The target was Mini-ribonuclease 3 from Alicyclobacillaceae: MKQLWRVEDISPLGLAFIGDAIWEIYARNHCLNLGVRRPRDLHLRCTRYVAASAQAEALKMLEPVLNEAELEMVRRGRNQKSAHVRRNVDVLVYRYSTGFETLIGYLHATDQIERLHELAALALAYLDEIER

The starting design was a 71-residue minibinder: NPSASEELRRLQRRALGYFPELIRLERKKRELREKYRRSGDPADRRELEYVESQISTVWKAMVEVTFEIIQ

Predicted structure:
């Protein structure tokens, strides 16, 4: 499917909007690669990767190895207002997860497929290691 | 199913094993950038470039392992 829009015309939340979907594909494929097959088990395992807390942890692990453009996209996504969060304790987690999704959306939208794949694979590996 | 999952986890752990070195090199890079910004000395710039090349080498090694699994 052709991308008929330009990244510079999209807000950080717009990039997070598509980044959410792209990350879901990586998470679901990863669950299948792990050998999970039953639909309920797939849904339960996938939560390990797509939950806001998981995305926040993955972003924190990746930050030391991100380049300047990537860090800027993370910062822009993290700085969005959290009108959706119902409790104050979740605000930082939600902002980090939005930063993560903005990064994924940015790499997808700029056709940085190899970089996106590398960072996604490392995020999934890290989340497996911290035994959630 | 279990043997494929075990191989995946083994390769993931190998890839993640590169992280301490990457973090050390990124800290060194940050220090050298600050040093060069203050000094303007070409020797400091050459040190920075060398650390940047070390980071690239370690990064490639780390992700090649993970890429093999996904193929």
């Amino acid at each position: 499917m052709k991308q008929l829009w330009r990244v510079e015309d999209i807000s950080p939340l717009g990039l997070a909007f598509i980044g959410d979907a792209i990350w879901e594909i990586y998470a679901r494929n990863h669950c299948l690669n792990l050998g999970v097959r039953r639909p309920r088990d797939l849904h339960l395992r996938c939560t390990r990767y797509v939950a806001a807390s998981a995305q926040a942890e993955a972003l924190k692990m990746l930050e030391p190895v991100l380049n300047e453009a990537e860090l800027e996209m993370v910062r822009r996504g993290r700085n969005q207002k959290s009108a959706h969060v119902r409790r104050n304790v979740d605000v930082l987690v939600y902002r980090y997860s939005t930063g993560f999704e903005t990064l994924i959306g940015y790499l997808h939208a700029t056709d940085q497929i190899e970089r996106l794949h590398e960072l996604a694979a490392l995020a999934l590996a890290y989340l497996d290691e911290i035994e959630r | 199913n279990p043997s494929a999952s075990e191989e995946l986890r083994r390769l993931q752990r190998r890839a993640l094993g590169y992280f301490p070195e990457l973090i050390r090199l990124e800290r060194k890079k940050r220090e050298l950038r600050e040093k060069y910004r203050r000094s303007g000395d070409p020797a400091d710039r050459r040190e920075l470039e060398y650390v940047e090349s070390q980071i690239s080498t370690v990064w490639k090694a780390m992700v090649e392992v993970t890429f093999e699994i996904i193929q």

The site on the target was mostly helical. It offered nonpolar side chains such as Met61, Val65, Ala121 and Leu122, alongside polar and charged ones such as His30, His117, Glu118 and Asp128. Every structure here was computed, and every verdict on binding came from a prediction of the interface, with nothing measured.

Trial 1 changed valine 63 to serine in the binder's second helix and was predicted to impair binding. Neither the starting design nor the variant could be placed reliably on the target, so no contact explained the result. The start remained the current lead.

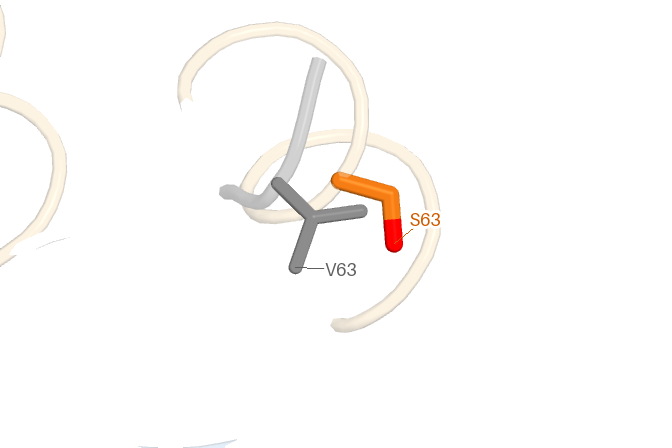
Valine 63 to serine, with the old binder laid onto the new pose, the old side chain gray and the new orange; target residues, blue in close-ups, were too distant to draw. Throughout, dashed lines are the polar contacts of just the one model drawn; the text counts only contacts that most of the models share.

In trial 2, changing phenylalanine 19 to leucine in the first helix was expected to reduce affinity. An aromatic ring gave way to a smaller branched group, but the binder's position was still uncertain and the cause stayed unclear.

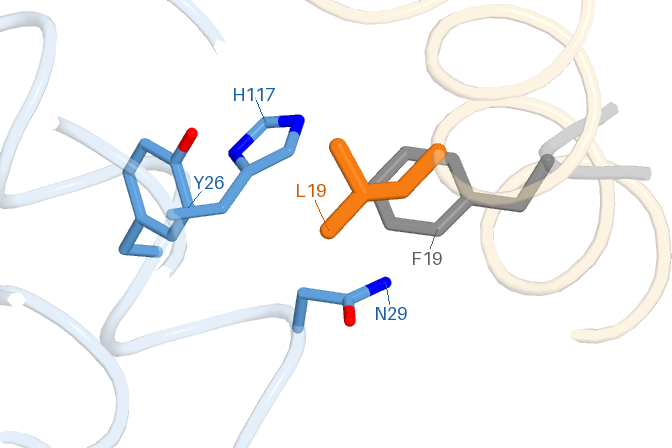
Phenylalanine 19 to leucine near target Tyr26, Asn29 and His117, with the old binder laid onto the new pose.

Trial 3, glutamine 12 to lysine in the same helix, was also predicted to impair binding. It swapped a neutral amide for a positive charge, again without a dependable model of the complex to interpret.

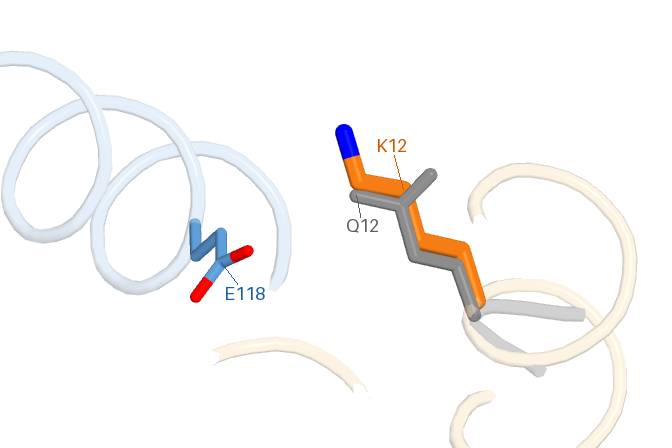
Glutamine 12 to lysine near target Glu118, with the old binder laid onto the new pose.

Trial 4 combined glutamate 7 to arginine, valine 63 to glycine and isoleucine 70 to tyrosine, and was predicted to improve binding greatly. The binder now had a well-defined place on the target. Its Tyr70, near the end of the second helix, lay against target His117 and Ala121. Gly63 only grazed target Glu118, and Arg7, in the first helix, found no lasting partner.

The tyrosine ring may have supplied a broad contact surface, and glycine may have let the helix approach more closely, but the trial could not apportion the credit. All three changes went into the current lead.

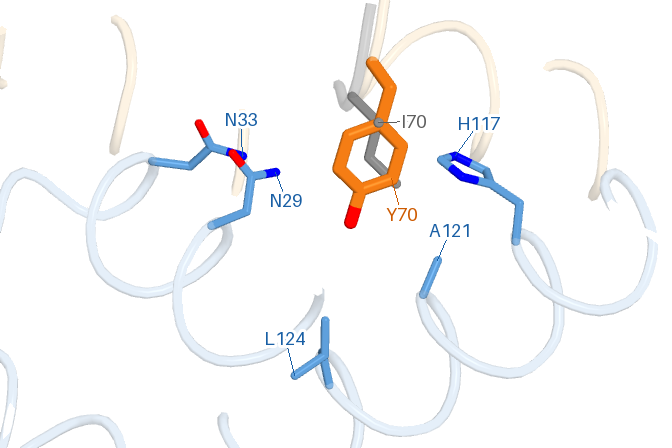
Isoleucine 70 to tyrosine among target Asn29, Asn33, His117, Ala121 and Leu124.

Trial 5 changed arginine 13 to asparagine, isoleucine 23 to aspartate and glutamate 26 to valine, and was expected to reduce affinity sharply. Along the first helix, Arg13 had brushed target Glu129, while Ile23 and Glu26 had rested on the target's loop residues Pro64 and Val65, respectively. The variant could no longer be placed reliably and was dropped. A charged aspartate facing nonpolar proline was a plausible cause, though the other changes may have contributed.

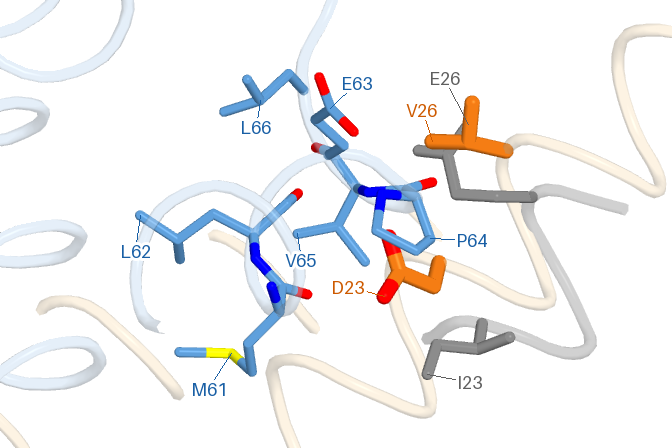
Glutamate 26 to valine and isoleucine 23 to aspartate near target Met61, Pro64 and Val65, laid onto the earlier pose.

In trial 6, alanine 15 to isoleucine was predicted to improve binding by a large margin. From the first helix, Ala15 had hardly reached target Leu122, whereas Ile15 nestled against both Ala121 and Leu122. The larger hydrocarbon probably filled a gap over this nonpolar patch, shielding it from water.

Elsewhere, binder Leu8, Phe19 and Tyr70 gained contacts with target His30, Leu122 and Tyr26, respectively, while binder Met62 lost its contact with Leu122. This variant became the current lead.

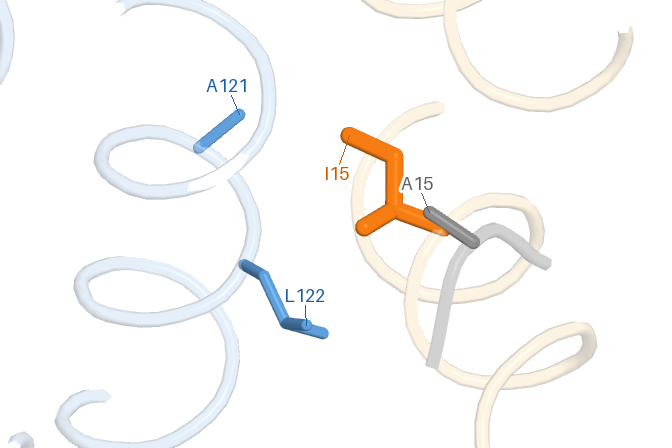
Alanine 15 to isoleucine beside target Ala121 and Leu122.

Trial 7 combined glutamine 12 to glutamate, phenylalanine 19 to glycine and leucine 22 to alanine, and was predicted to impair binding severely. Gln12 had formed hydrogen bonds to target His30 and Asp128 and leaned on Ala125. Phe19 had covered target Met61, Val65 and Leu122, and Leu22 had just reached Val65. With a new charge and much less nonpolar surface on its first helix, the variant had no dependable placement. No single change could be blamed, and none was kept.

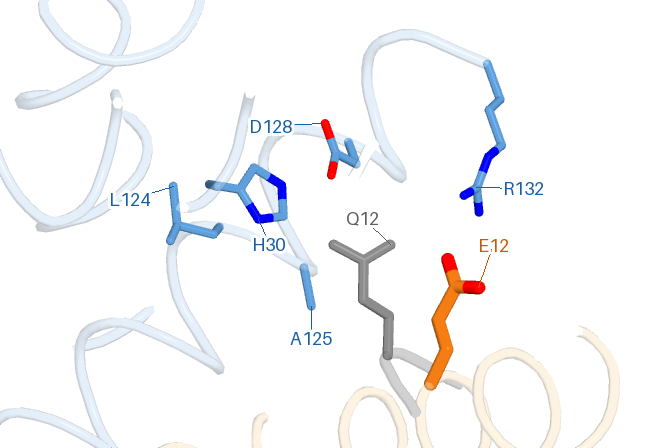
Glutamine 12 to glutamate near target His30, Ala125 and Asp128, laid onto the earlier pose.

Trial 8 changed tryptophan 59 to phenylalanine and was expected to reduce affinity greatly. From the second helix, Trp59 had spanned target Val65, Arg115, Glu118 and Leu119. With phenylalanine, the binder's position became uncertain, suggesting that a smaller aromatic ring could not bridge the target's loop and helix as tryptophan's fused rings had.

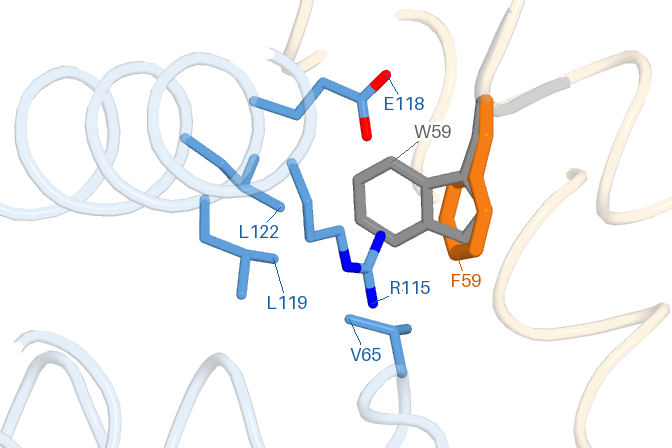
Tryptophan 59 to phenylalanine among target Val65, Arg115, Glu118, Leu119 and Leu122, laid onto the earlier pose.

In trial 9, glutamine 12 to glutamate on its own was predicted to impair binding heavily. The hydrogen bonds to target His30 and Asp128 disappeared, and Glu12 made no consistent contact. The binder shifted, parting its Ile15, Leu16 and Ile23 from target Ala121, Tyr126 and Pro64, respectively.

Glutamate has nearly the shape of glutamine, so the likely problem was chemical. An amide can donate a hydrogen bond to aspartate, whereas a carboxylate cannot and is repelled by it.

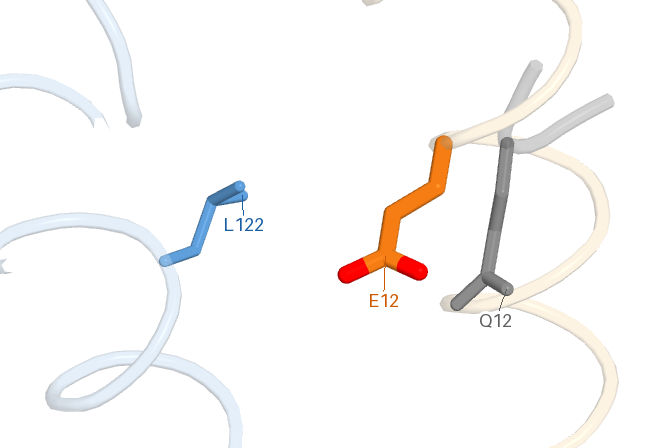
Glutamine 12 to glutamate near target Leu122, with the old binder laid onto the new pose.

Trial 10, proline 20 to phenylalanine, left predicted binding about the same. Neither residue engaged the target consistently from this first-helix position, so the ring apparently had nothing to cover. Other contacts rearranged: binder Met62 regained target Leu122, for example, while binder Arg33 lost its salt bridge to target Glu68. The current lead kept its proline.

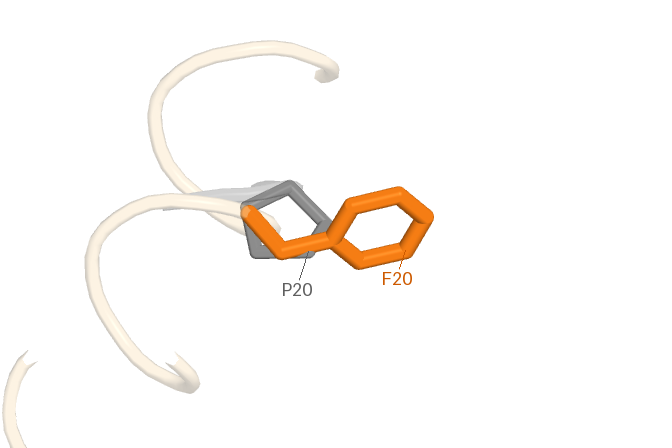
Proline 20 to phenylalanine, with no target residue near enough to draw.

Trial 11 changed methionine 62 to isoleucine in the second helix and was expected to enhance affinity. Met62 had only skimmed target Glu118, while Ile62 sat against it. Even glutamate has a short hydrocarbon stem, which the more rigid isoleucine may have fitted better.

Binder Leu22 also settled onto target Val65, and binder Thr66 traded target Ala121 for His117 and Glu118. Ile15 lost its contact with target Ala121. Ile62 was carried forward in the current lead.

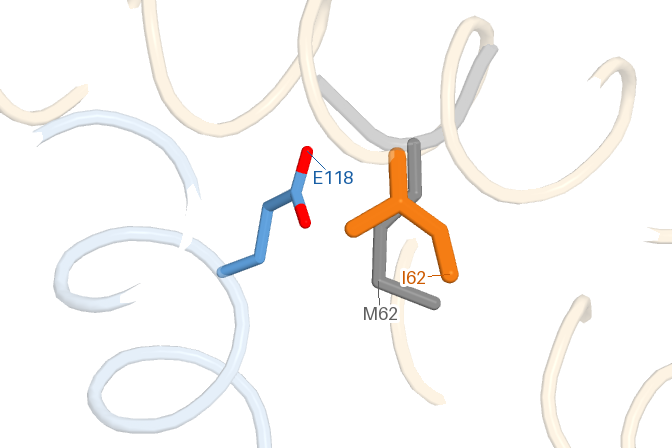
Methionine 62 to isoleucine beside target Glu118.

In trial 12, serine 5 to valine was expected to leave affinity essentially unchanged. Near the start of the first helix, Ser5 had made a hydrogen bond to the backbone of target Leu34, and Val5 made a nonpolar contact with that residue. Ile15 picked up target Ala121 and Ala125, while Leu8 and Phe19 let go of target His30 and Leu122, respectively. The exchanges seemed to balance, and serine stayed.

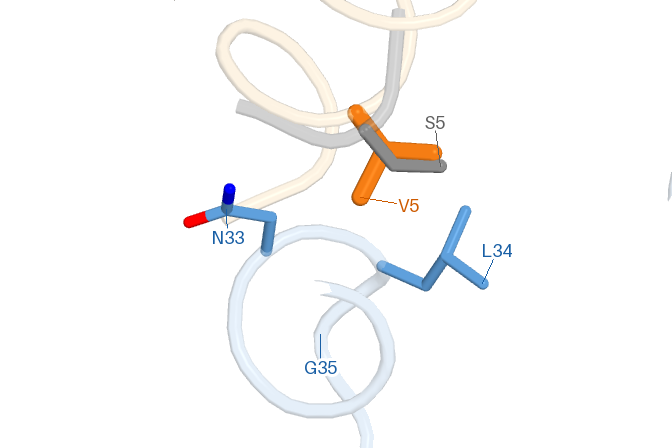
Serine 5 to valine beside target Asn33, Leu34 and Gly35.

Trial 13, tryptophan 59 to methionine, was predicted to impair binding greatly. In the current lead, Trp59 touched target Val65, Arg115, Glu118, Leu119 and Leu122, of which methionine retained only Glu118. A slender, flexible chain appeared to be a poor substitute for a broad, flat ring system, even though both were hydrophobic.

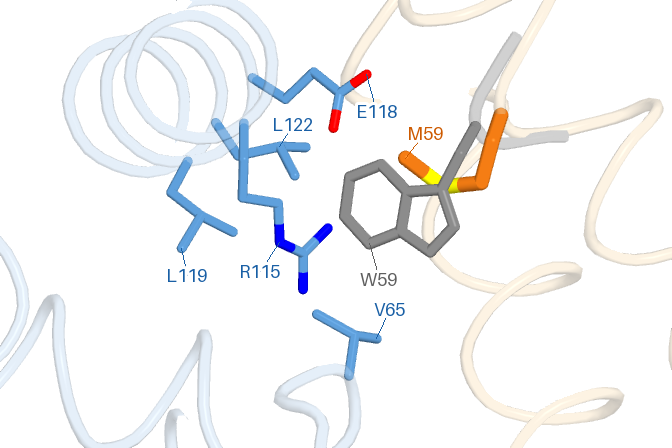
Tryptophan 59 to methionine among target Val65, Arg115, Glu118, Leu119 and Leu122.

Trial 14 repeated tryptophan 59 to phenylalanine, now with Ile62 present, and was again expected to reduce affinity sharply. This time the complex could be interpreted, and Phe59 reached only target Arg115. Together with the methionine result, this suggested that the position depended on tryptophan's size and shape.

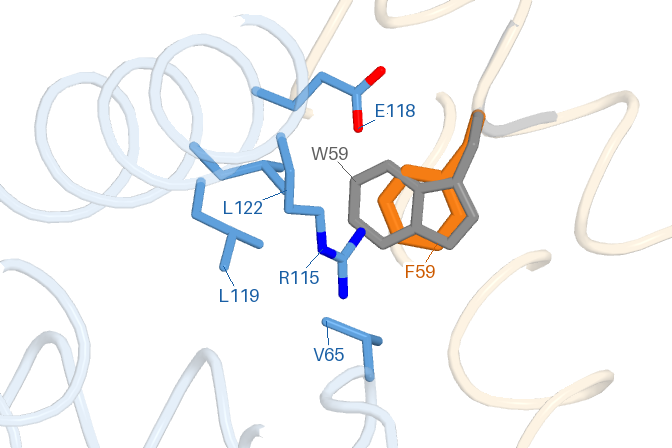
Tryptophan 59 to phenylalanine with target Val65, Arg115, Glu118, Leu119 and Leu122.

In trial 15, leucine 22 to alanine made little difference to predicted binding. The first-helix contact with target Val65 dwindled to a light touch, and binder Leu16, Arg33 and Trp59 lost target Tyr126, Glu68 and Arg115, respectively. Ile15 regained target Ala121. Leu22 may have been dispensable because binder Phe19, Glu26 and Trp59 also covered Val65. The change was not adopted.

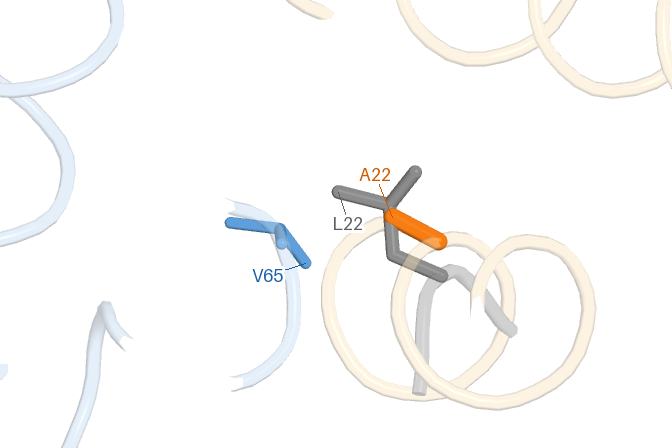
Leucine 22 to alanine beside target Val65.

Trial 16 changed tyrosine 70 to serine and was predicted to impair binding severely. Tyr70 had rested against target Tyr26 and His117, whereas Ser70 had no stable partner. Binder Thr66 also lost target His117 and Glu118, and binder Leu8 lost target His30. Serine kept a hydroxyl but lacked the ring and its reach, which had probably anchored this end of the second helix.

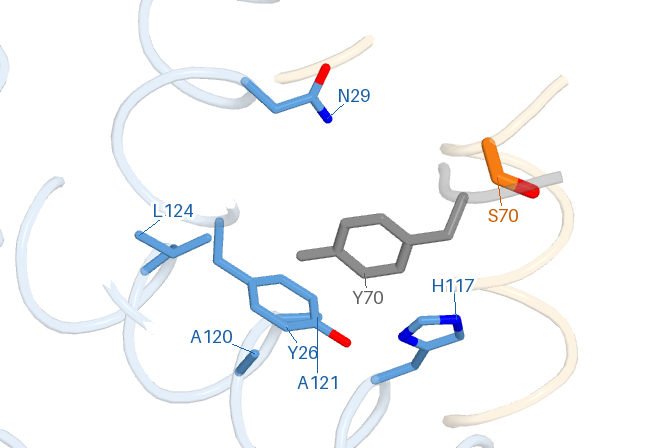
Tyrosine 70 to serine near target Tyr26, Asn29, His117 and Ala121.

The best design overall came from trial 11 and carried Arg7, Ile15, Ile62, Gly63 and Tyr70. It had a confidently modelled interface and was predicted to bind far better than the start.

Its sequence was: NPSASERLRRLQRRILGYFPELIRLERKKRELREKYRRSGDPADRRELEYVESQISTVWKAIGEVTFEIYQ

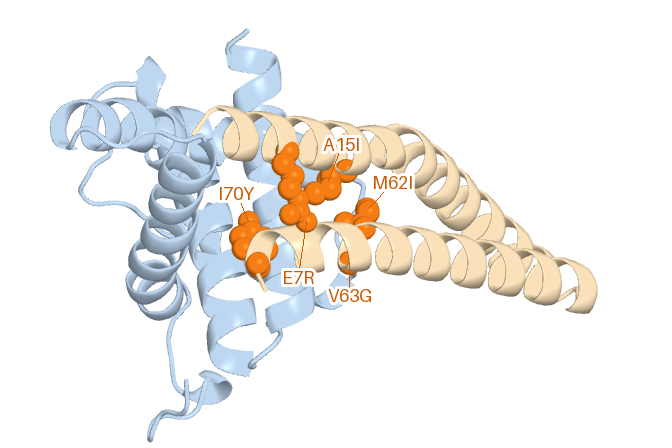
The whole final complex, with the target pale blue, the binder pale orange and the side chains that differ from the start as orange spheres.

For this target, the predictions favored a nonpolar center held by large aromatic anchors and a neutral hydrogen-bonding group. On the binder's first helix, that meant isoleucine at 15 and phenylalanine at 19 over the patch around target Leu122, with glutamine at 12 bridging target His30 and Asp128. On the second, it meant tryptophan at 59 between target Val65 and the helix bearing Leu119, isoleucine at 62 against target Glu118, and tyrosine at 70 against target Tyr26 and His117.

Binder positions 5, 20 and 22 tolerated the single changes tried, while the separate contributions of Arg7 and Gly63 remained unknown. The predictions disfavored a charge at 12, smaller side chains at 59 or 70 and, less certainly, losing the ring at 19 or placing an acid at 23.